Substitutions in a minibinder for a DUF3842 family protein

The target, a DUF3842 family protein from Bacillota: MNIVVLDGMGGGIGSRIVGILKDEIPPYIEIYGLGTNALATAAMLKKGANKGATGENAIAVTVKKADFIIGSIAMTIPNSMMGEVTPKMVEAIGNSDGLKIYIPILPENHHIVSLEEKPLLLQIREAVSLIKKELNLGDV

The starting binder, 63 residues long: SIEEAARAFEDALRRGGPDSEEVRRAAEALMRALAEDNPDRPYILTFDSGDGTYTFEFRRKSS

Computed backbone of the complex, before any changes:
């Protein structure tokens, strides 16, 4: 059972997700911290990700075996994060059979209707609660 | 620090590319920094340079 956390830039979102997962998910579930760059990956490893990998090919290969994929929705938008998110990454994420759970941190010129504004921490906790529900780990 | 080591790795990658000796040394330094920051958490260093992109993998040592 694998949870893949995706991030880029400085790893701020990904590392928060990893921290909450480590607090709330049983330790037998493996957490992969996959960064578009080494800063993001290292931030997730520091917060307790079981494994980490950096780069386009590492992300493309590893998301194929994910049961859950969690990260900013920007990870699904080509050339987002100042170009760090490549089209190959986006394609691999989309083609994965894992359940995709996105934090709605949108790049410029993107809007999602019916999105309720919430603090980032609450959005992450909602995402983790969905994972717990899918794993039958108790009430949320 | 981990942040300093990660930045040095990214700079080395830009200067020499994924197959350079500088990148390999920077990857080792980053792994040492991660191990020092959390000495009770074993890591297995895995280093692999990809075609046209740089990839490497940190894996927790299995118990």
């Amino acid at each position: 059972m694998n949870i893949v956390v995706l991030d880029g830039m400085g790893g701020g979102i990904g590392s928060r997700i990893v921290g909450i997962l480590k607090d709330e998910i049983p330790p037998y579930i493996e957490i992969y911290g996959l960064g578009t760059n080494a800063l993001a990956t290292a931030a997730m490893l520091k917060k307790g990700a079981n494994k980490g990998a950096t780069g386009e090919n590492a992300i493309a290969v590893t998301v194929k075996k994910a049961d859950f994929i969690i990260g900013s929705i920007a990870m699904t938008i080509p050339n987002s994060m100042m170009g760090e998110v490549t089209p190959k990454m986006v394609e691999a994420i989309g083609n994965s059979d894992g359940l995709k759970i996105y934090i709605p941190i949108l790049p410029e010129n993107h809007h999602i209707v019916s999105l309720e504004e919430k603090p980032l921490l609450l959005q992450i906790r909602e995402a983790v609660s969905l994972i717990k529900k899918e794993l039958n780990l108790g009430d949320v | 620090s981990i942040e300093e080591a990660a930045r040095a790795f990214e700079d080395a990658l830009r200067r020499g590319g994924p197959d350079s000796e500088e990148v390999r040394r920077a990857a080792e330094a980053l792994m040492r920094a991660l191990a020092e920051d959390n000495p009770d958490r074993p890591y297995i260093l895995t280093f692999d340079s990809g075609d046209g992109t740089y990839t490497f993998e940190f894996r927790r040592k299995s118990s």

The site spans target residues N37 to T62. It includes a helix bearing A38, L39, A42, L45 and K46, a loop through G48 to N50, a strand from K51 to T54, and a further helix bearing N57, A58 and V61. Every structure and binding outcome here is inferred by computation, and none is observed in an experiment. Each variant is built on the best design so far, the incumbent, and compared with it.

E10K reverses a charge in the binder's first helix. The starting design has no reliably modelled position on the target, so E10 has no known partner. Is predicted binding increased, decreased or unchanged?

Result: Decreased. The variant cannot be placed reliably either, so no contact explains the drop. E10 stays.

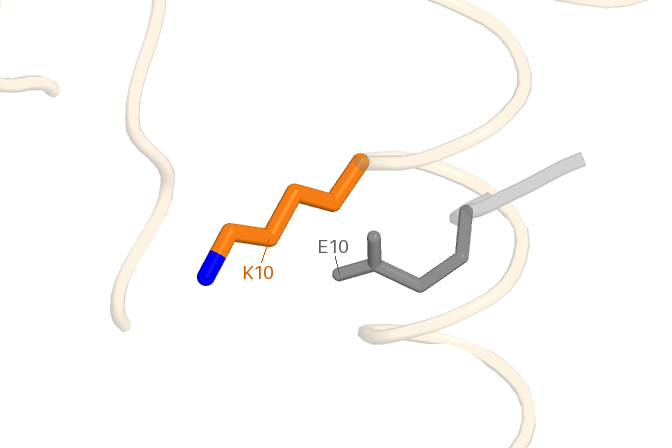
E10K, with the designs superposed and no target residue near enough to draw; close-ups show old side chains in gray, new ones in orange and target residues in blue. Only one of the repeated predictions is pictured each time, with dashes for its possible hydrogen bonds; the description keeps to bonds found in a majority of the models.

R41T shortens a binder loop residue whose contacts are likewise unknown. True or false: the variant is predicted to bind less well than the incumbent?

Result: False; it is expected to bind about as well. Its placement is still uncertain, and R41 is retained.

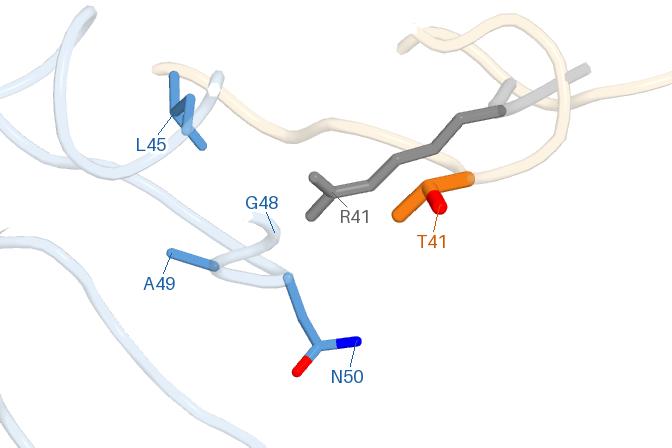
R41T beside target L45, G48, A49 and N50.

A6V enlarges a first-helix residue that has no established contacts. Could you tell me whether it improves predicted affinity?

Result: No, predicted affinity drops. Without a dependable complex, the cause is unclear. A6 stays.

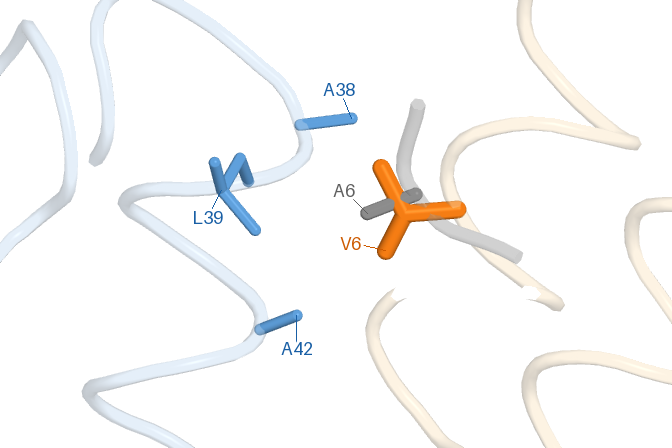
A6V beside target A38, L39 and A42.

F58S puts a small polar residue in place of an aromatic one just past the binder's second strand, again with no known partner. How would you classify its effect on predicted binding?

Result: Greatly increased, and the complex is now well defined. S58 rests against target N50, and their backbones form a hydrogen bond. Nearby, binder F56 bonds backbone to backbone with target G52, suggesting that the binder's strand pairs with the target's. Phenylalanine may have obstructed this pairing or favored another local shape. The F58S variant becomes the incumbent.

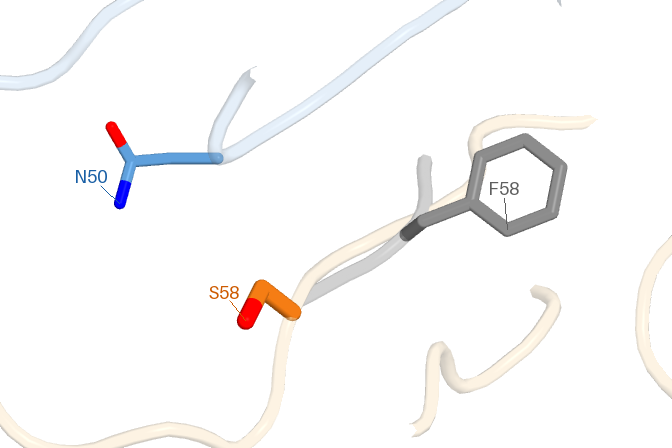
F58S at target N50, with the designs superposed.

F56I alters that second strand, where F56 lies against target L45 besides bonding to target G52. True or false: predicted binding falls below the incumbent's?

Result: True, it is predicted to bind less well. I56 keeps both interactions, but the interface shifts. Binder A6, F9 and P18 gain contacts, while R7, L30 and R41 lose theirs with target L39, A42 and G48, respectively. The broad ring may seat the binder better than a branched chain does. F56 stays.

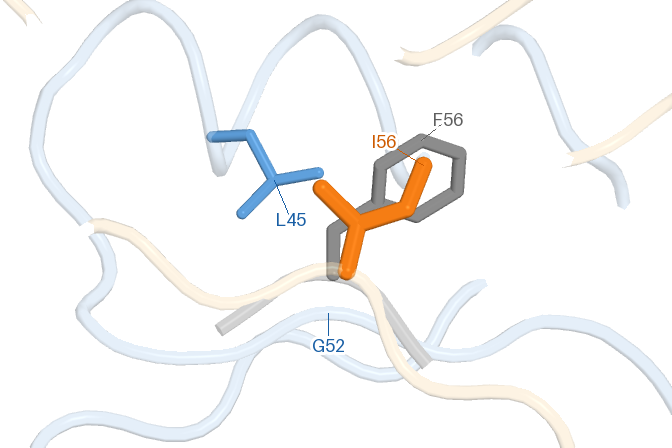
F56I beside target L45 and G52.

L13F enlarges a first-helix residue that only grazes target T54. Would you kindly say whether predicted affinity improves?

Result: No, it drops. F13 does settle against T54, and binder D51 gains contact with target A58, so the contacts do not account for the loss. L13 is kept.

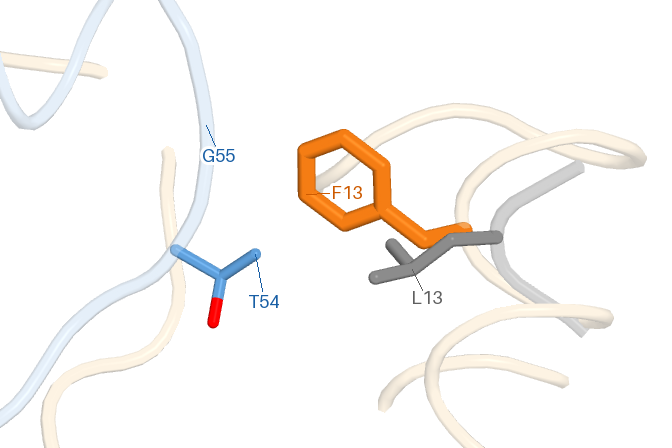
L13F beside target T54 and G55.

E10D shortens the first-helix glutamate, which in the incumbent touches target N37 and hydrogen-bonds to the backbone of target A38. Does predicted binding increase, decrease or stay unchanged?

Result: It decreases. D10 keeps these interactions and also presses against A38. Other contacts appear, including a salt bridge from binder D37 to target K46, but binder R7, L30 and L34 part from target L39, A42 and L45. The shorter acid may hold its hydrogen bond only by shifting the helices. E10 stays.

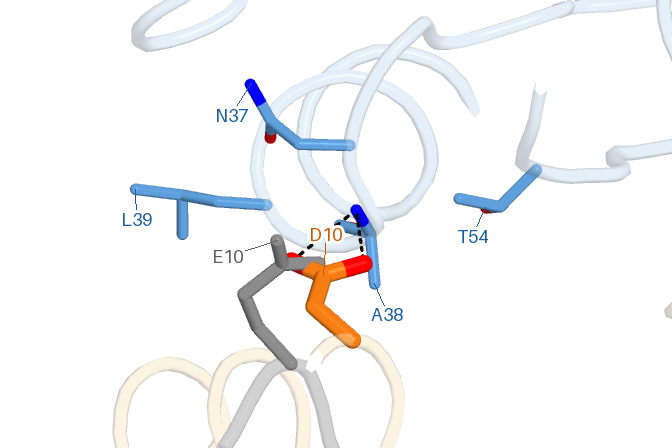
E10D beside target N37, A38, L39 and T54.

L34W places a large ring in the binder's second helix, where leucine meets target L45. True or false: the variant is predicted to bind less well than the incumbent?

Result: True, by a wide margin. The binder no longer has a credible position on the target. Tryptophan probably needs more room than this leucine-to-leucine contact allows. L34 stays.

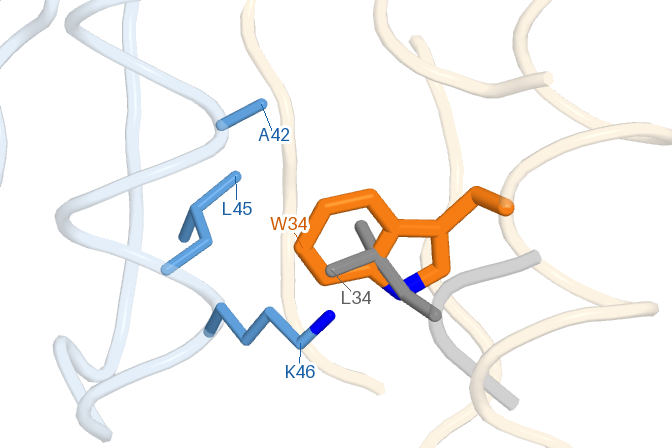
L34W beside target A42, L45 and K46.

L13Q, L30A and F56K come together. L13 in the first helix brushes target T54, L30 in the second lies on target A42, and F56 in the strand meets target L45 and G52. May I ask whether the combination improves predicted affinity?

Result: No, it drops steeply, and the modelled complex becomes unreliable. Removing so much nonpolar surface could harm both the interface and the binder's core, but no single substitution can be blamed. None is kept.

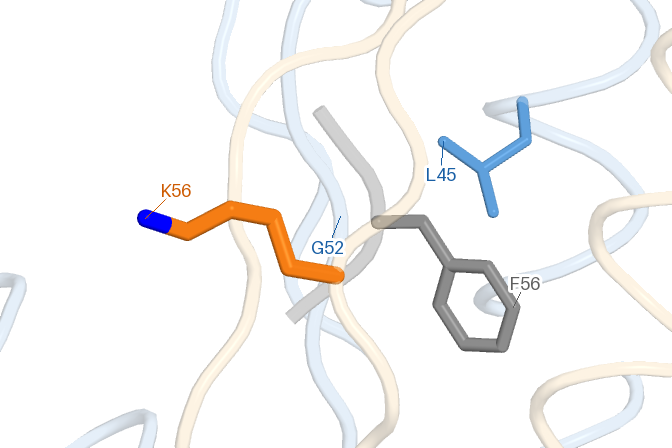
F56K beside target L45 and G52, with the designs superposed.

Y43D changes a binder loop residue that leans on target L45 and hydrogen-bonds to the backbone of target L45 and A49. Is the predicted effect on binding an increase, a decrease or no change?

Result: A large decrease, with no dependable placement left. Aspartate lacks tyrosine's reach and its ring, and would likely put a charge beside a nonpolar patch. Y43 stays.

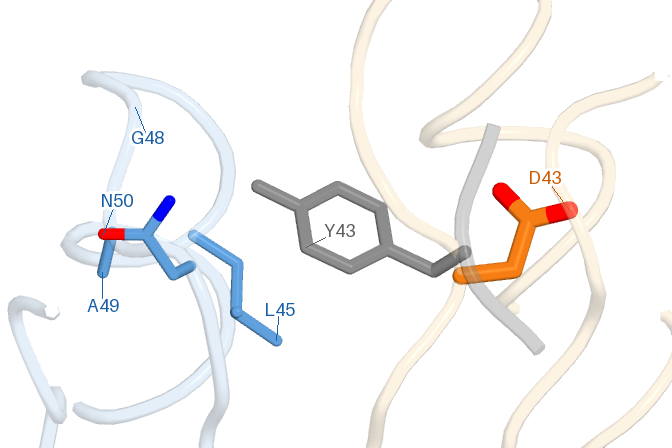
Y43D beside target L45, G48, A49 and N50.

F9L trims a first-helix residue that sits against target A38. True or false: the variant is predicted to bind less well than the incumbent?

Result: False; it is predicted to bind better. L9 still covers A38, binder L13 now rests properly on target T54, and binder D51 reaches target A58. The smaller side chain may let the helix settle closer. Similar contacts appear with L13F, however, so they cannot be the whole explanation. F9L joins F58S in the incumbent.

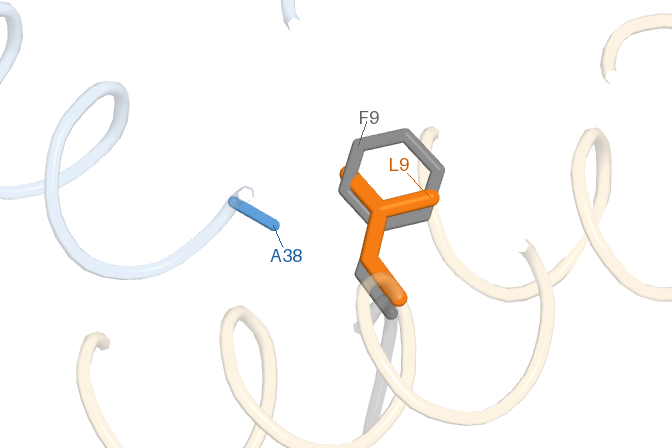
F9L beside target A38.

E57S removes an acid from the binder's second strand, where it lies alongside target K51. Could you say whether predicted affinity improves?

Result: No, it holds about steady. S57 still touches K51. The glutamate has no modelled salt bridge with that lysine, which may be why its charge is dispensable. The incumbent keeps E57.

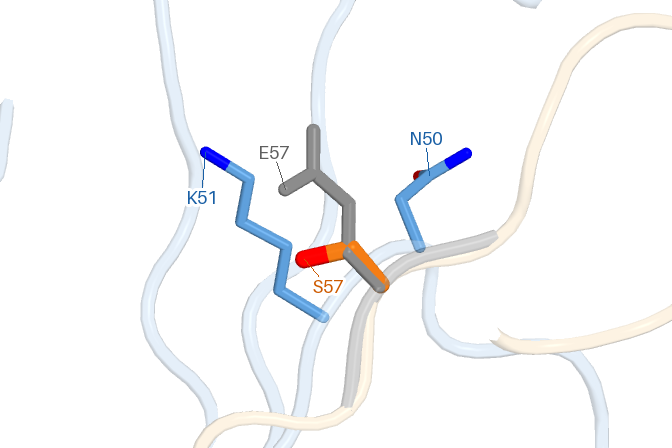
E57S beside target N50 and K51.

A6W brings bulk to the first helix, where alanine now touches target L39. How would you classify the change in predicted binding?

Result: A large decrease, and the binder's position becomes uncertain. Tryptophan probably crowds the target helix. The earlier loss with valine, though from a poorly defined complex, also fits a preference for a small residue. A6 stays.

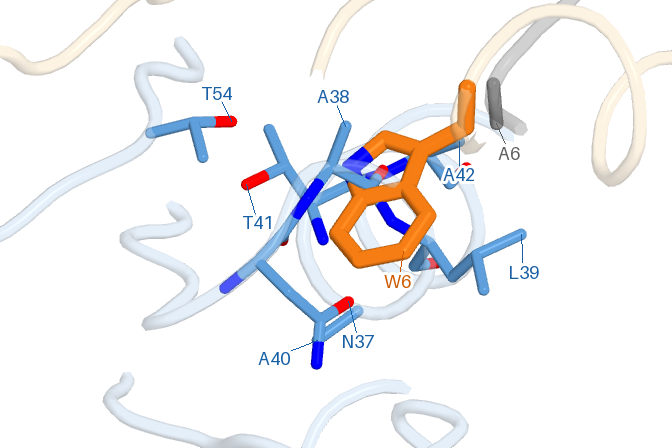
A6W near target A38, L39, T41 and A42, with the designs superposed.

F56V puts a small branched residue at the strand position contacting target L45 and G52. True or false: predicted binding is weaker than the incumbent's?

Result: True, much weaker. V56 retains both interactions, but binder L30 leaves target A42, R41 leaves target G48, and Y43 loses its bond to the backbone of target L45. New contacts, including the salt bridge from binder D37 to target K46, do not compensate. As with isoleucine, missing ring volume may unsettle the neighbors. F56 stays.

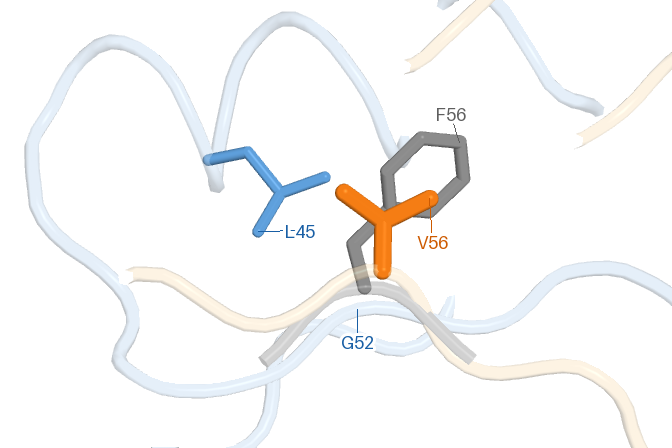
F56V beside target L45 and G52.

G52D, F56I and S58R alter the binder's second strand and the loop after it. Binder G52 skims target N57, F56 meets target L45 and G52, and S58 pairs with target N50. Would you tell me whether they improve predicted affinity?

Result: No, it drops. D52 gains a backbone hydrogen bond to target N57, and I56 keeps its predecessor's contacts. R58 preserves the N50 pairing, spreads over target G48 and A49, and bonds to the backbone of target L45. Yet binder L30, R41 and Y43 lose the same interactions as with F56V. F56I is a plausible culprit, given its earlier loss, but the effects are not separated here. All are discarded.

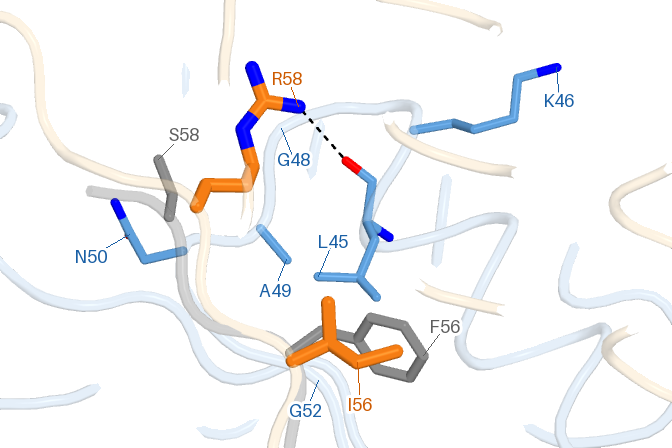
S58R and F56I beside target L45, G48, A49, N50 and G52.

F56M offers a flexible, unbranched chain in place of the strand's ring against target L45, with its backbone bond to target G52. Is predicted binding increased, decreased or unchanged?

Result: Greatly decreased. M56 holds both interactions, but binder R41 parts from target G48, Y43 loses its bond to target A49, and D51 stops resting on target N57. Being nonpolar is apparently not enough, and the ring's flat, rigid shape likely matters. F56 stays.

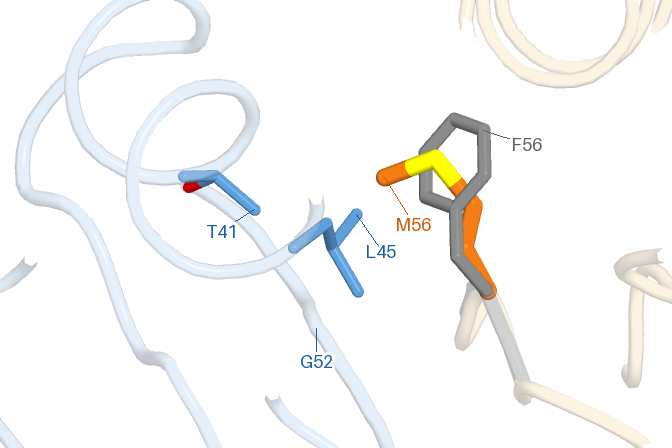
F56M beside target T41, L45 and G52.

I2G, R7H and D51L come together. In the first helix, I2 touches target K46 and R7 touches target L39. In a loop, D51 lies against target N57, A58 and V61, with a backbone hydrogen bond to N57. True or false: the variant is predicted to bind less well than the incumbent?

Result: False; it is predicted to bind better. Binder G2 has no lasting target contact, and H7 remains on L39. L51 keeps the backbone bond and covers A58 and V61, though it no longer rests against N57. Leucine plausibly suits that nonpolar pair better than aspartate, but no variant isolates its contribution. All three are carried forward.

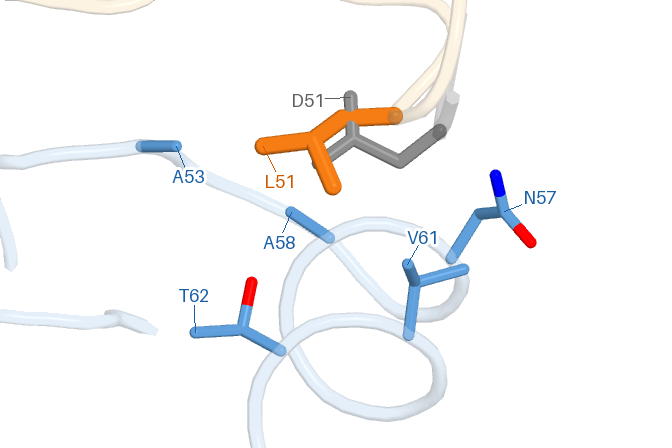
D51L beside target A53, N57, A58, V61 and T62.

The best design overall carries I2G, R7H, F9L, D51L and F58S. It has a confidently modelled interface and is predicted to bind far better than the start.

Its sequence: SGEEAAHALEDALRRGGPDSEEVRRAAEALMRALAEDNPDRPYILTFDSGLGTYTFESRRKSS

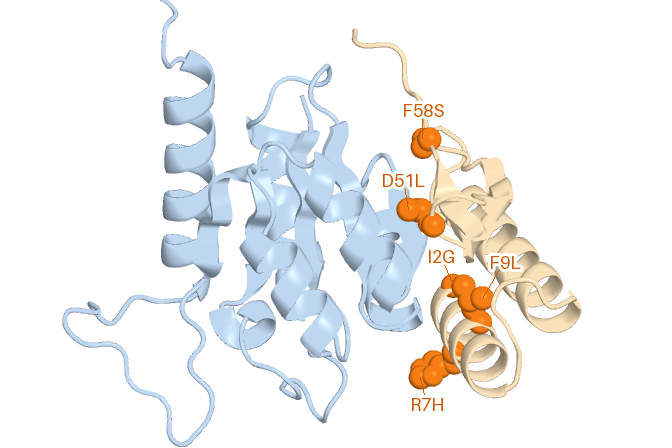
The final complex, with the target in pale blue, the binder in pale orange and side chains that differ from the start as orange spheres.

The predictions favor a binder that pairs its backbone with target N50 and G52 and surrounds target L45 with well-fitted side chains: phenylalanine at binder position 56, tyrosine at 43 and leucine at 34. Serine is strongly preferred to phenylalanine at 58, while position 57 accepts glutamate or serine.

Against target N37 to A42, they favor a small alanine at binder position 6, leucine at 9 and glutamate at 10, long enough to reach the target backbone comfortably. Binder leucines at 13, 30 and 51 cover target T54, A42 and the A58–V61 patch, although the evidence at 30 and 51 comes only from combined substitutions.

The predictions argue against tryptophan at binder position 6 or 34, phenylalanine at 13, aspartate at 10 or 43, and aliphatic replacements for the ring at 56. New contacts alone are a poor guide, since several variants gain them and are still predicted to bind less well.